# A helical minibinder against a Methylomonas cysteine methyltransferase

An arginine on a helix of the cysteine methyltransferase from an unclassified Methylomonas marks this binding site. Another arginine follows one turn later, and a tyrosine, aspartates and several loops complete the surface.

Target sequence: MTLFIDWQTLAHGPKTTIAVPVFDAGLHLVLRNDVITDASWCVSPPAAMNCPIHGIADQVAHYFAAPDRVDLHLKLLRQGSDYARSVWQQLLLIPAGTTLTYAELATKLGSGPRAVARACRDNPYAGLIPCHRVVAKTGVGGFMGQRSGPFVALKQRILVFESTQHSIAS

The binder has 65 residues and meets the target with two helices.

Starting sequence: SLEELAARIERIQKRFDKFLDYFMRRAMEADAAGDPEAYEMWEDIGDEFSDWSKPYMKKLRRLIQ

Folding the sequences together gives this model.
Amino acid sequence: MTLFIDWQTLAHGPKTTIAVPVFDAGLHLVLRNDVITDASWCVSPPAAMNCPIHGIADQVAHYFAAPDRVDLHLKLLRQGSDYARSVWQQLLLIPAGTTLTYAELATKLGSGPRAVARACRDNPYAGLIPCHRVVAKTGVGGFMGQRSGPFVALKQRILVFESTQHSIAS
Amino acid sequence: SLEELAARIERIQKRFDKFLDYFMRRAMEADAAGDPEAYEMWEDIGDEFSDWSKPYMKKLRRLIQ
């Protein structure tokens, strides 16, 4: 399953916020015209009346529902430091149903696990750039800026959903 | 123009990137030297710089939205 990102240097125009049901949760997208400028998890799925009909929302929902059979083409605003973007590029290479530790990813980048964790925390495109696929040596680690609580529980559920989809598709 | 302002904002980002890169290099050098106290200090400096600079850059980018 492949996400193709067309990185934009500008995102200008009217702001749109859409909520996309993904797994048993939601993904909140912020756009300017057709350029996504933010994506964040919501621990609960959005109510149907709060999910406007939108071509990008449908594509994102279909992408998560059929992870091994759908390519997704999106425009995202280029953000972050050079280092953070190098980390996010490596995250995009981690297949659904698999994980890396922070230390393993740091080794691939020639850097340290704390710097990797910082870049993962600073990911403006949660779900789309799969920072949830990076885990601590002894557990799932933090998620969405938290080390425990509902977002950490959500990370665990997302990894189970992705692993189940991968096993069924094989 | 909007493009000129965007270019100036990106140059500021590149300056901040150089500082962060320097802090990360000093942390990795301290780790290689077996100096965990210096390692943690450089990582703390990097974290604090990133936490300060990220919302500052976000505020600047609102000027071109």
């Amino acid at each position: 399953m492949t996400l193709f990102i067309d990185w934009q240097t500008l995102a200008h125009g009217p702001k749109t916020t859409i909520a996309v049901p993904v797994f048993d949760a939601g993904l909140h997208l912020v756009l300017r015209n057709d350029v996504i400028t933010d994506a964040s998890w919501c621990v609960s799925p959005p109510a149907a009346m709060n999910c406007p009909i939108h071509g990008i929302a449908d594509q994102v929902a279909h992408y998560f529902a059929a992870p091994d059979r759908v390519d997704l083409h999106l425009k995202l605003l280029r953000q972050g430091s050079d280092y953070a973007r190098s980390v996010w590029q490596q995250l995009l290479l981690i297949p659904a149903g698999t994980t890396l530790t922070y230390a393993e990813l740091a080794t691939k980048l020639g850097s340290g696990p704390r710097a990797v964790a910082r870049a993962c925390r600073d990911n403006p495109y949660a779900g789309l750039i799969p920072c949830h696929r990076v885990v601590a040596k002894t557990g799932v680690g933090g998620f969405m800026g938290q080390r425990s609580g509902p977002f950490v529980a959500l990370k665990q559920r997302i990894l189970v959903f992705e692993s189940t989809q991968h096993s069924i598709a094989s | 123009s909007l493009e000129e302002l965007a270019a100036r904002i990106e140059r500021i980002q590149k300056r901040f990137d150089k500082f962060l890169d320097y802090f990360m290099r000093r942390a990795m050098e301290a780790d290689a030297a077996g100096d965990p106290e210096a390692y943690e200090m450089w990582e703390d400096i990097g974290d604090e710089f990133s936490d300060w600079s990220k919302p500052y850059m976000k505020k600047l980018r609102r000027l071109i939205q």

Nothing here is measured in a laboratory: the structures and the effect of every edit are computed predictions. Each trial modifies the parent sequence, meaning the best design up to that point.

## The patch around target Tyr83 and Arg114

The first trial is M24S+M28Q+E40S. On the binder's first helix, Met24 rests on target Tyr83 and Met28 on target Ser111 and Gly112, while Glu40 on the second helix forms a salt bridge with target Arg114. The variant is predicted to bind far worse, and no reliable complex emerges. Lost nonpolar contact and lost charge pairing could both contribute.

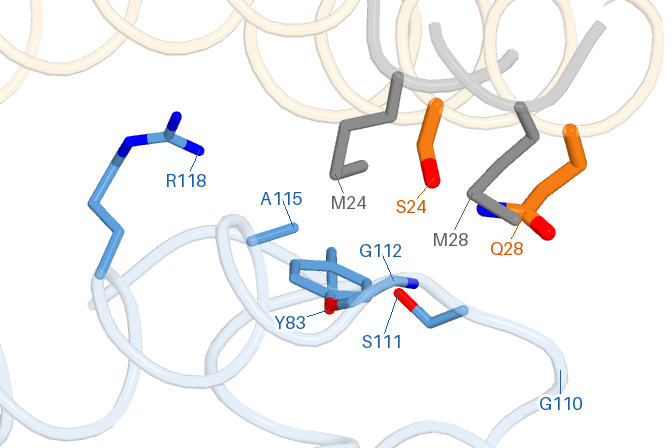
M24S and M28Q beside target Tyr83, Ser111 and Gly112, with old side chains gray, new ones orange and target residues blue. The close-ups each come from a single predicted structure, whose polar contacts are dashed; some don't hold up in repeat predictions, and the text doesn't count them.

E10D+E43R alters the binder glutamates that pair with target Arg78 and Arg118, respectively. For this binder, the edits severely hinder predicted binding and leave its placement uncertain. A new arginine would plausibly be repelled by the target's arginines, though the shorter acid may also matter.

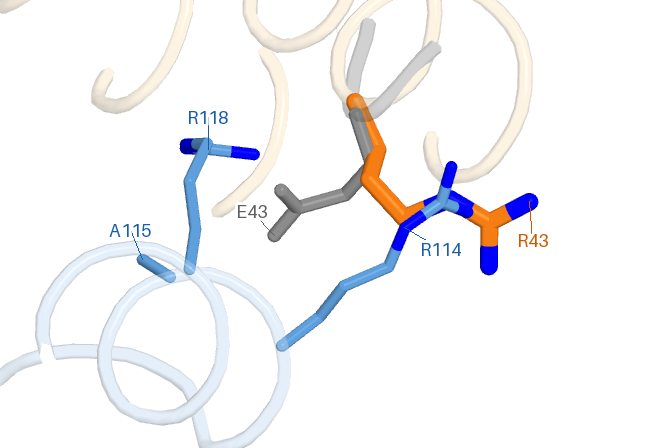
E43R near target Arg114 and Arg118, overlaid on the parent's pose.

M28H+D47S+Q65H changes binder Met28, beside the target's Ser111 loop; Asp47, which bridges target Arg114 and Arg118; and the terminal Gln65, which grazes target His12 and Arg32. Against the parent sequence, modelled affinity falls sharply. The binder has no dependable pose, and removing an acid from between the arginines is one possible cause.

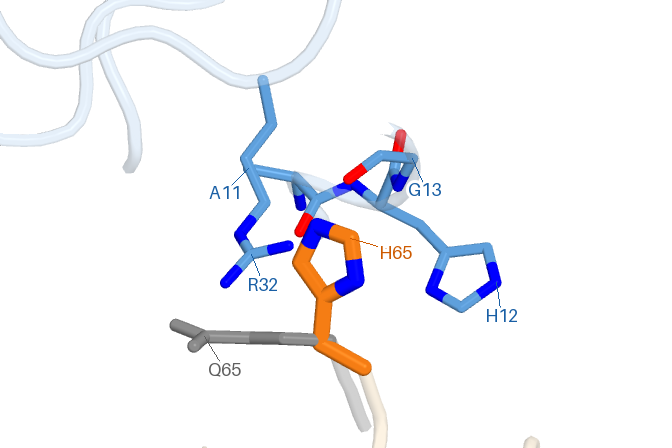
Q65H near target His12 and Arg32, overlaid on the parent's pose.

M24L+E40V+S50R revisits the contacts with target Tyr83 and Arg114 and replaces binder Ser50, which hydrogen-bonds to target Asp122. Binding is expected to deteriorate greatly. No clear pose is available to explain why, but removing an acid and adding a base probably suits the arginine-bearing helix poorly.

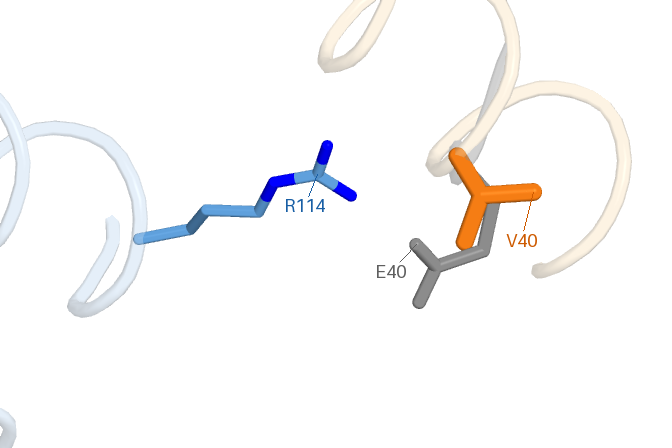
E40V near target Arg114, overlaid on the parent's pose.

## The flanks at target Asp122 and Arg78

K54H replaces a lysine on the binder's second helix that forms a salt bridge with target Asp122. This variant is predicted to bind far better and becomes the parent sequence. Binder His54 lies against Asp122 without the salt bridge. Elsewhere, binder Gln65 gains target Thr37, while binder Met28 leaves target Gly112 and binder Ser50 loses its bond to Asp122. A compact ring may fit better than a flexible lysine, but the contacts do not explain so large a gain.

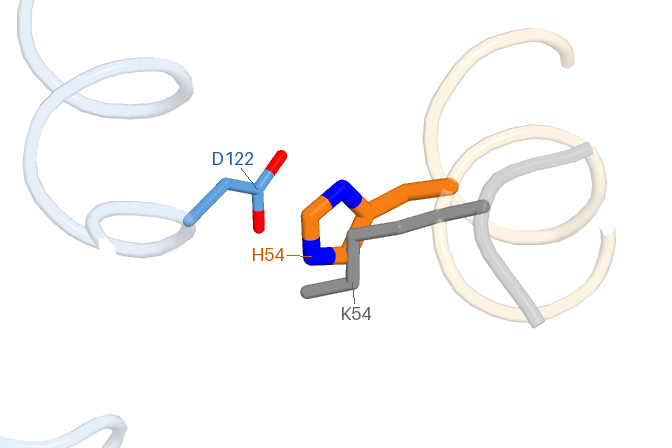
K54H beside target Asp122.

A6G+E10M+L20Y falls on the first helix, where binder Ala6 brushes target Thr9 and Leu10, Glu10 pairs with target Arg78, and Leu20 skims target Ser81 and Arg118. The combination strongly hinders modelled binding. Binder Tyr20 reaches target Tyr83, but the binder shifts and its N-terminal end loses contacts with target Leu10 and His12. The larger ring may displace the helix, and glycine may loosen it.

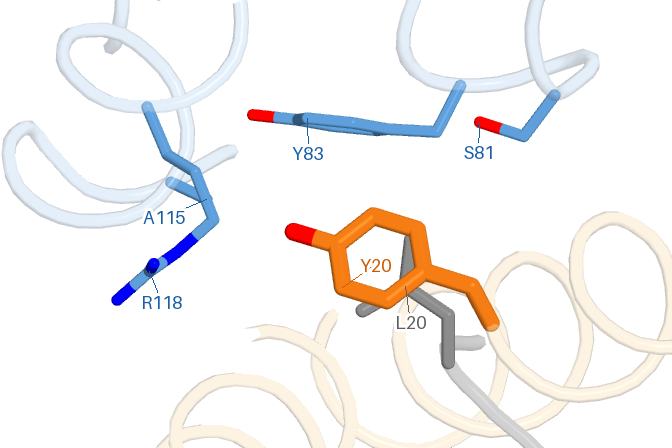
L20Y among target Ser81, Tyr83, Ala115 and Arg118.

## Along the target's arginine helix

D44I replaces a second-helix aspartate paired with target Arg114. With the parent sequence as the baseline, it lowers predicted affinity. Binder Ile44 hardly reaches the arginine, and since the edit stands alone, the missing salt bridge is the likely cause.

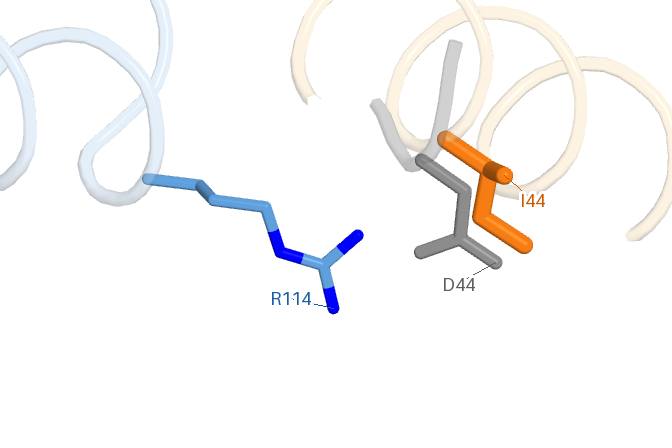
D44I beside target Arg114.

M24V+H54N changes binder Met24, now against target Tyr83 and Ala115, and binder His54, against target Asp122. Computed binding deteriorates steeply. Binder Asn54 hydrogen-bonds to Asp122, while binder Val24 loses Tyr83 and makes only glancing contacts. Valine may be too short to span the gap.

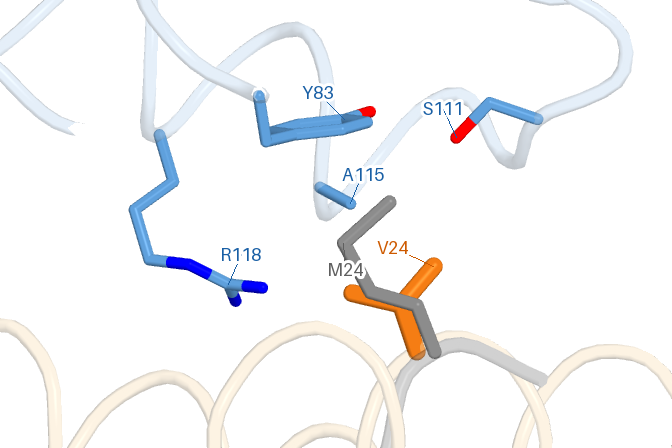
M24V among target Tyr83, Ser111, Ala115 and Arg118.

D17N+M24F+D47R alters binder Asp17, which hydrogen-bonds to the backbone of target Asp82, along with the methionine on target Tyr83 and the acid between target Arg114 and Arg118. The variant is predicted to bind much worse and cannot be placed with confidence. Charge repulsion at binder position 47 is a reasonable suspect, though any of the edits could contribute.

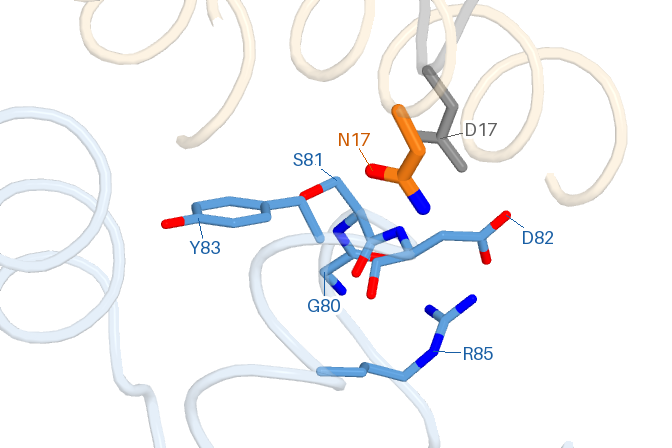
D17N near target Ser81, Asp82 and Tyr83, overlaid on the parent's pose.

M24N+G46Y+S50Y replaces the same methionine, plus binder Gly46, which grazes target Arg118, and binder Ser50, now hydrogen-bonded to that arginine. For this binder, the set greatly hinders predicted binding. Binder Tyr46 meets target Ala115, and binder Tyr50 meets target Arg118 and Asp122. However, binder Asn24 loses target Tyr83, and binder Asp51 loses its salt bridge to target Arg121. These losses may outweigh the new aromatic contacts.

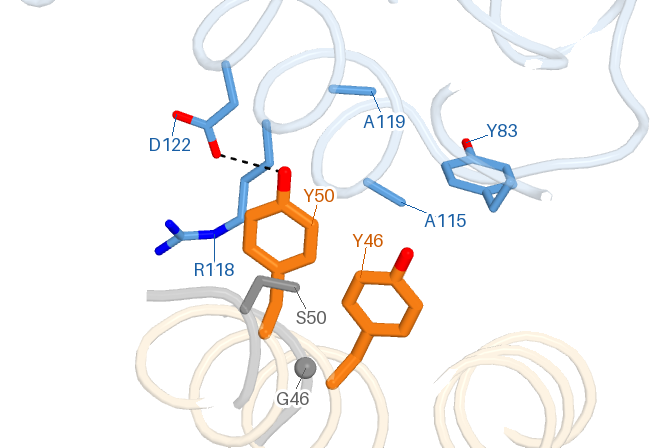
G46Y and S50Y near target Ala115, Arg118 and Asp122.

G46A+H54N+R61Y involves binder Gly46 near target Arg118, His54 on target Asp122, and Arg61, which lies on target Gln79 close to the like-charged target Arg85. Predicted affinity stays about at baseline, and the edits are not kept. Binder Ala46 still grazes Arg118, Asn54 hydrogen-bonds to Asp122, and Tyr61 retains Gln79, while binder Gln65 gains a hydrogen bond to target Thr37. Asparagine seems tolerable at position 54, which points toward valine as the trouble in M24V+H54N.

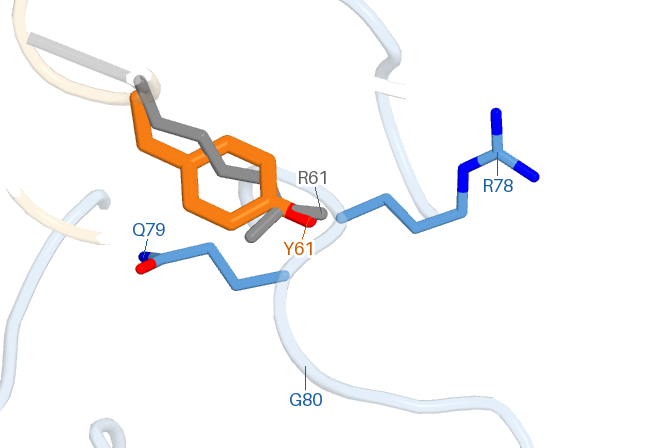
R61Y beside target Arg78, Gln79 and Gly80.

E10G+E43L removes the binder glutamate paired with target Arg78 and the one lying against target Arg114. Binding is expected to improve, and both edits enter the parent sequence. Binder Gly10 has no stable partner, while binder Leu43 keeps the Arg114 contact. The pose shifts, bringing binder Glu3, Gln13 and Asp17 against target His12, Gln79 and Gly80 in place of some earlier contacts. Leucine may suit the arginine's nonpolar stem, but its effect cannot be separated from the glycine's.

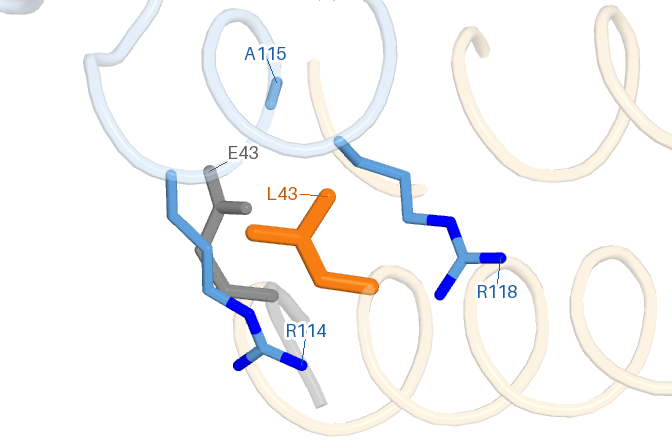
E43L beside target Arg114, Ala115 and Arg118.

## Target Tyr83, Arg118 and the surrounding loops

D21H+M24L+G46F changes binder Asp21, hydrogen-bonded to the backbone of target Asp82 and Tyr83; Met24, on target Tyr83 and Ala115; and Gly46, now without a lasting contact. The variant is predicted to bind better and is carried forward. Binder His21 touches the target only lightly, Leu24 keeps Tyr83, and Phe46 settles against Tyr83 and Ala115. The binder moves again, restoring its Asp17 bond to the target backbone and setting its Leu2 on target Leu10 and His12. Leucine and phenylalanine may together form a better nonpolar seat for the tyrosine.

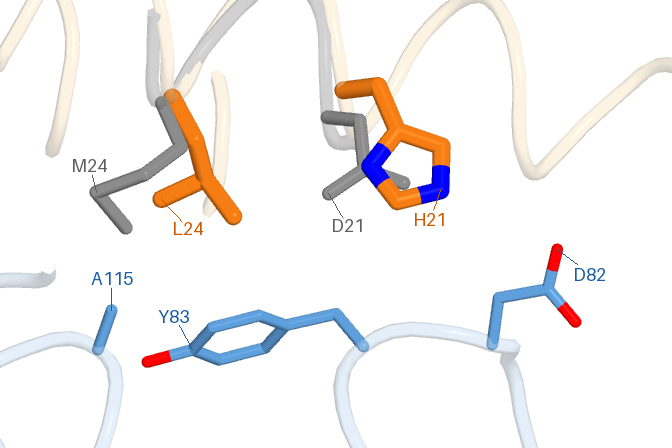
D21H and M24L near target Asp82 and Tyr83, with the old binder overlaid on the new pose.

D47E+K58P lengthens the binder acid between target Arg114 and Arg118 and replaces a second-helix lysine with no regular target partner. The pair badly hinders computed binding. Binder Glu47 keeps the salt bridge to Arg114 but loses that to Arg118, and binder Ser50 and Arg61 come away from target Arg118 and Gln79. Proline probably distorts the helix, and the longer acid may fit less well.

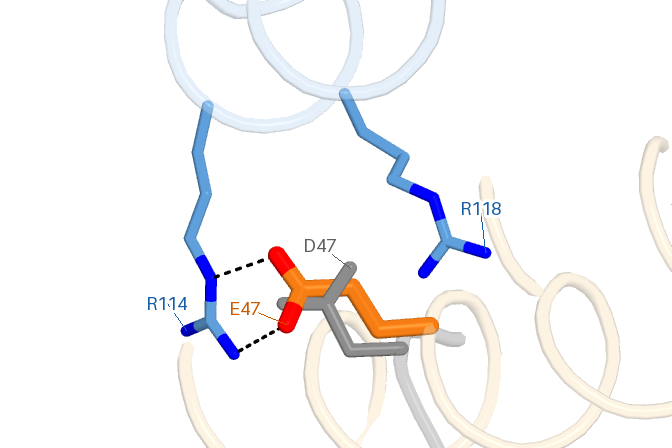
D47E beside target Arg114 and Arg118.

L2M changes the binder leucine resting on target Leu10 and His12. Relative to the parent sequence, modelled affinity is about unchanged, and leucine stays. Binder Met2 keeps Leu10 but loses His12, while binder Gln13 gains target Ser81, suggesting some latitude at this edge.

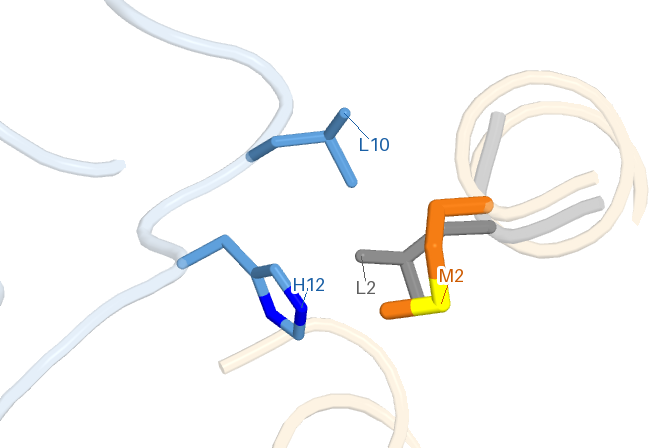
L2M beside target Leu10 and His12.

D17K+D47E replaces the binder aspartates that engage the target's Asp82 backbone and its Arg114 and Arg118. Predicted binding deteriorates drastically, with no trustworthy pose. Although lysine complements the charge of Asp82, its side chain cannot accept a backbone hydrogen bond, which may matter more. The glutamate could share the blame.

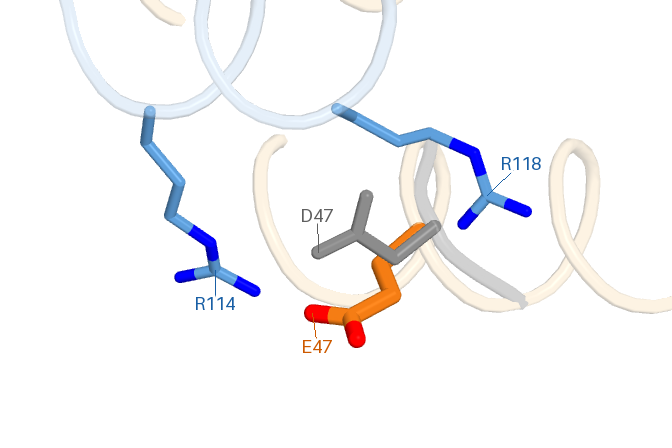
D47E near target Arg114 and Arg118, overlaid on the parent's pose.

D17H+R61I+I64V alters that same backbone partner, together with binder Arg61 on target Gln79 and binder Ile64 on target Leu10. The variant is predicted to bind far worse, and its position is unresolved. Disturbing the backbone bond and the loop contacts together may be responsible.

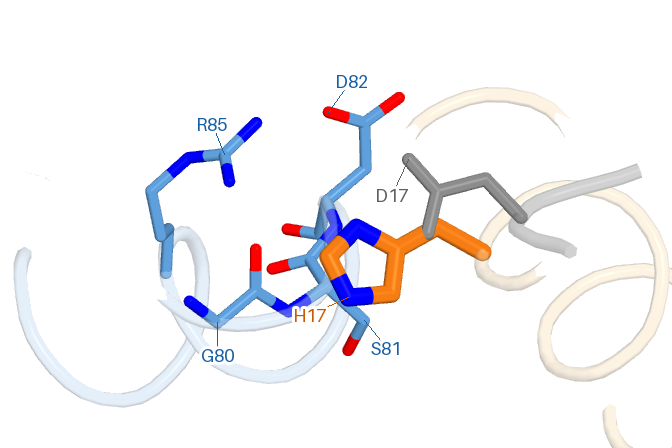
D17H near target Ser81, Asp82 and Arg85, overlaid on the parent's pose.

L24F enlarges the binder leucine against target Tyr83. For this binder, it greatly hinders predicted binding. Binder Phe24 keeps Tyr83 and adds target Ser111 and Ala115. Farther away, binder Ile64 gains a backbone hydrogen bond to target His12, and binder Gln65 leaves target Leu77. The contacts alone do not explain the drop, although the ring may crowd a space shared with binder Phe46.

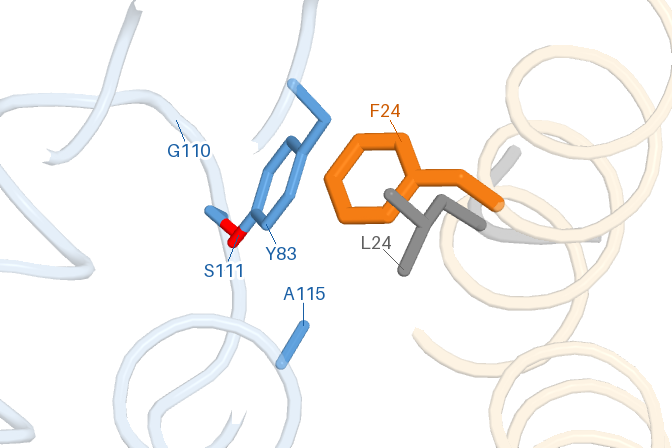
L24F among target Tyr83, Ser111 and Ala115.

## The interface as a whole

The best design carries E10G+D21H+M24L+E43L+G46F+K54H. It has a confidently modelled interface and is predicted to bind far better than the start.

Final sequence: SLEELAARIGRIQKRFDKFLHYFLRRAMEADAAGDPEAYEMWLDIFDEFSDWSHPYMKKLRRLIQ

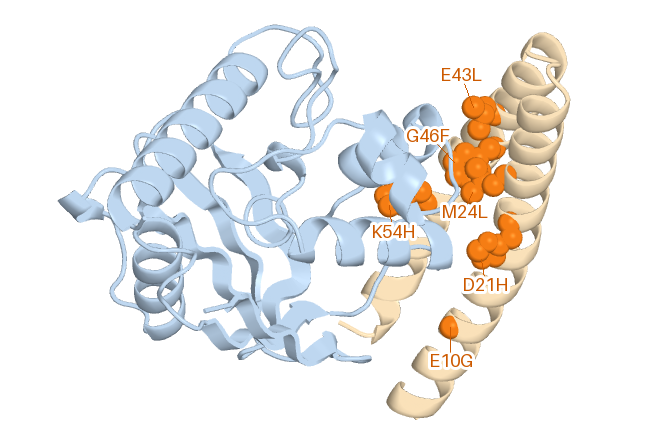
The final complex, with the target pale blue, the binder pale orange and side chains that differ from the start as orange spheres.

The predictions favor an acidic second helix, with binder Glu40, Asp44, Asp47 and Asp51 facing target Arg114 and Arg118; only Asp44 is tested alone. Beside these they favor a nonpolar patch, with binder Leu24 and Phe46 on target Tyr83 and binder Leu43 on target Arg114, though each arrives with other edits. Opposite target Asp122, binder position 54 does far better with histidine than lysine, and asparagine appears acceptable. Binder Asp17 is present in every retained design and bonds to the target's Asp82 backbone in the best one. Binder positions 2 and 61 seem more permissive.

The predictions disfavor isoleucine in place of binder Asp44 and phenylalanine at position 24, where leucine or methionine fits. On the weaker evidence of combined edits, they also disfavor short or polar side chains at 24, arginine at 43, 47 or 50, replacing Asp17 or Asp47, and proline within the second helix.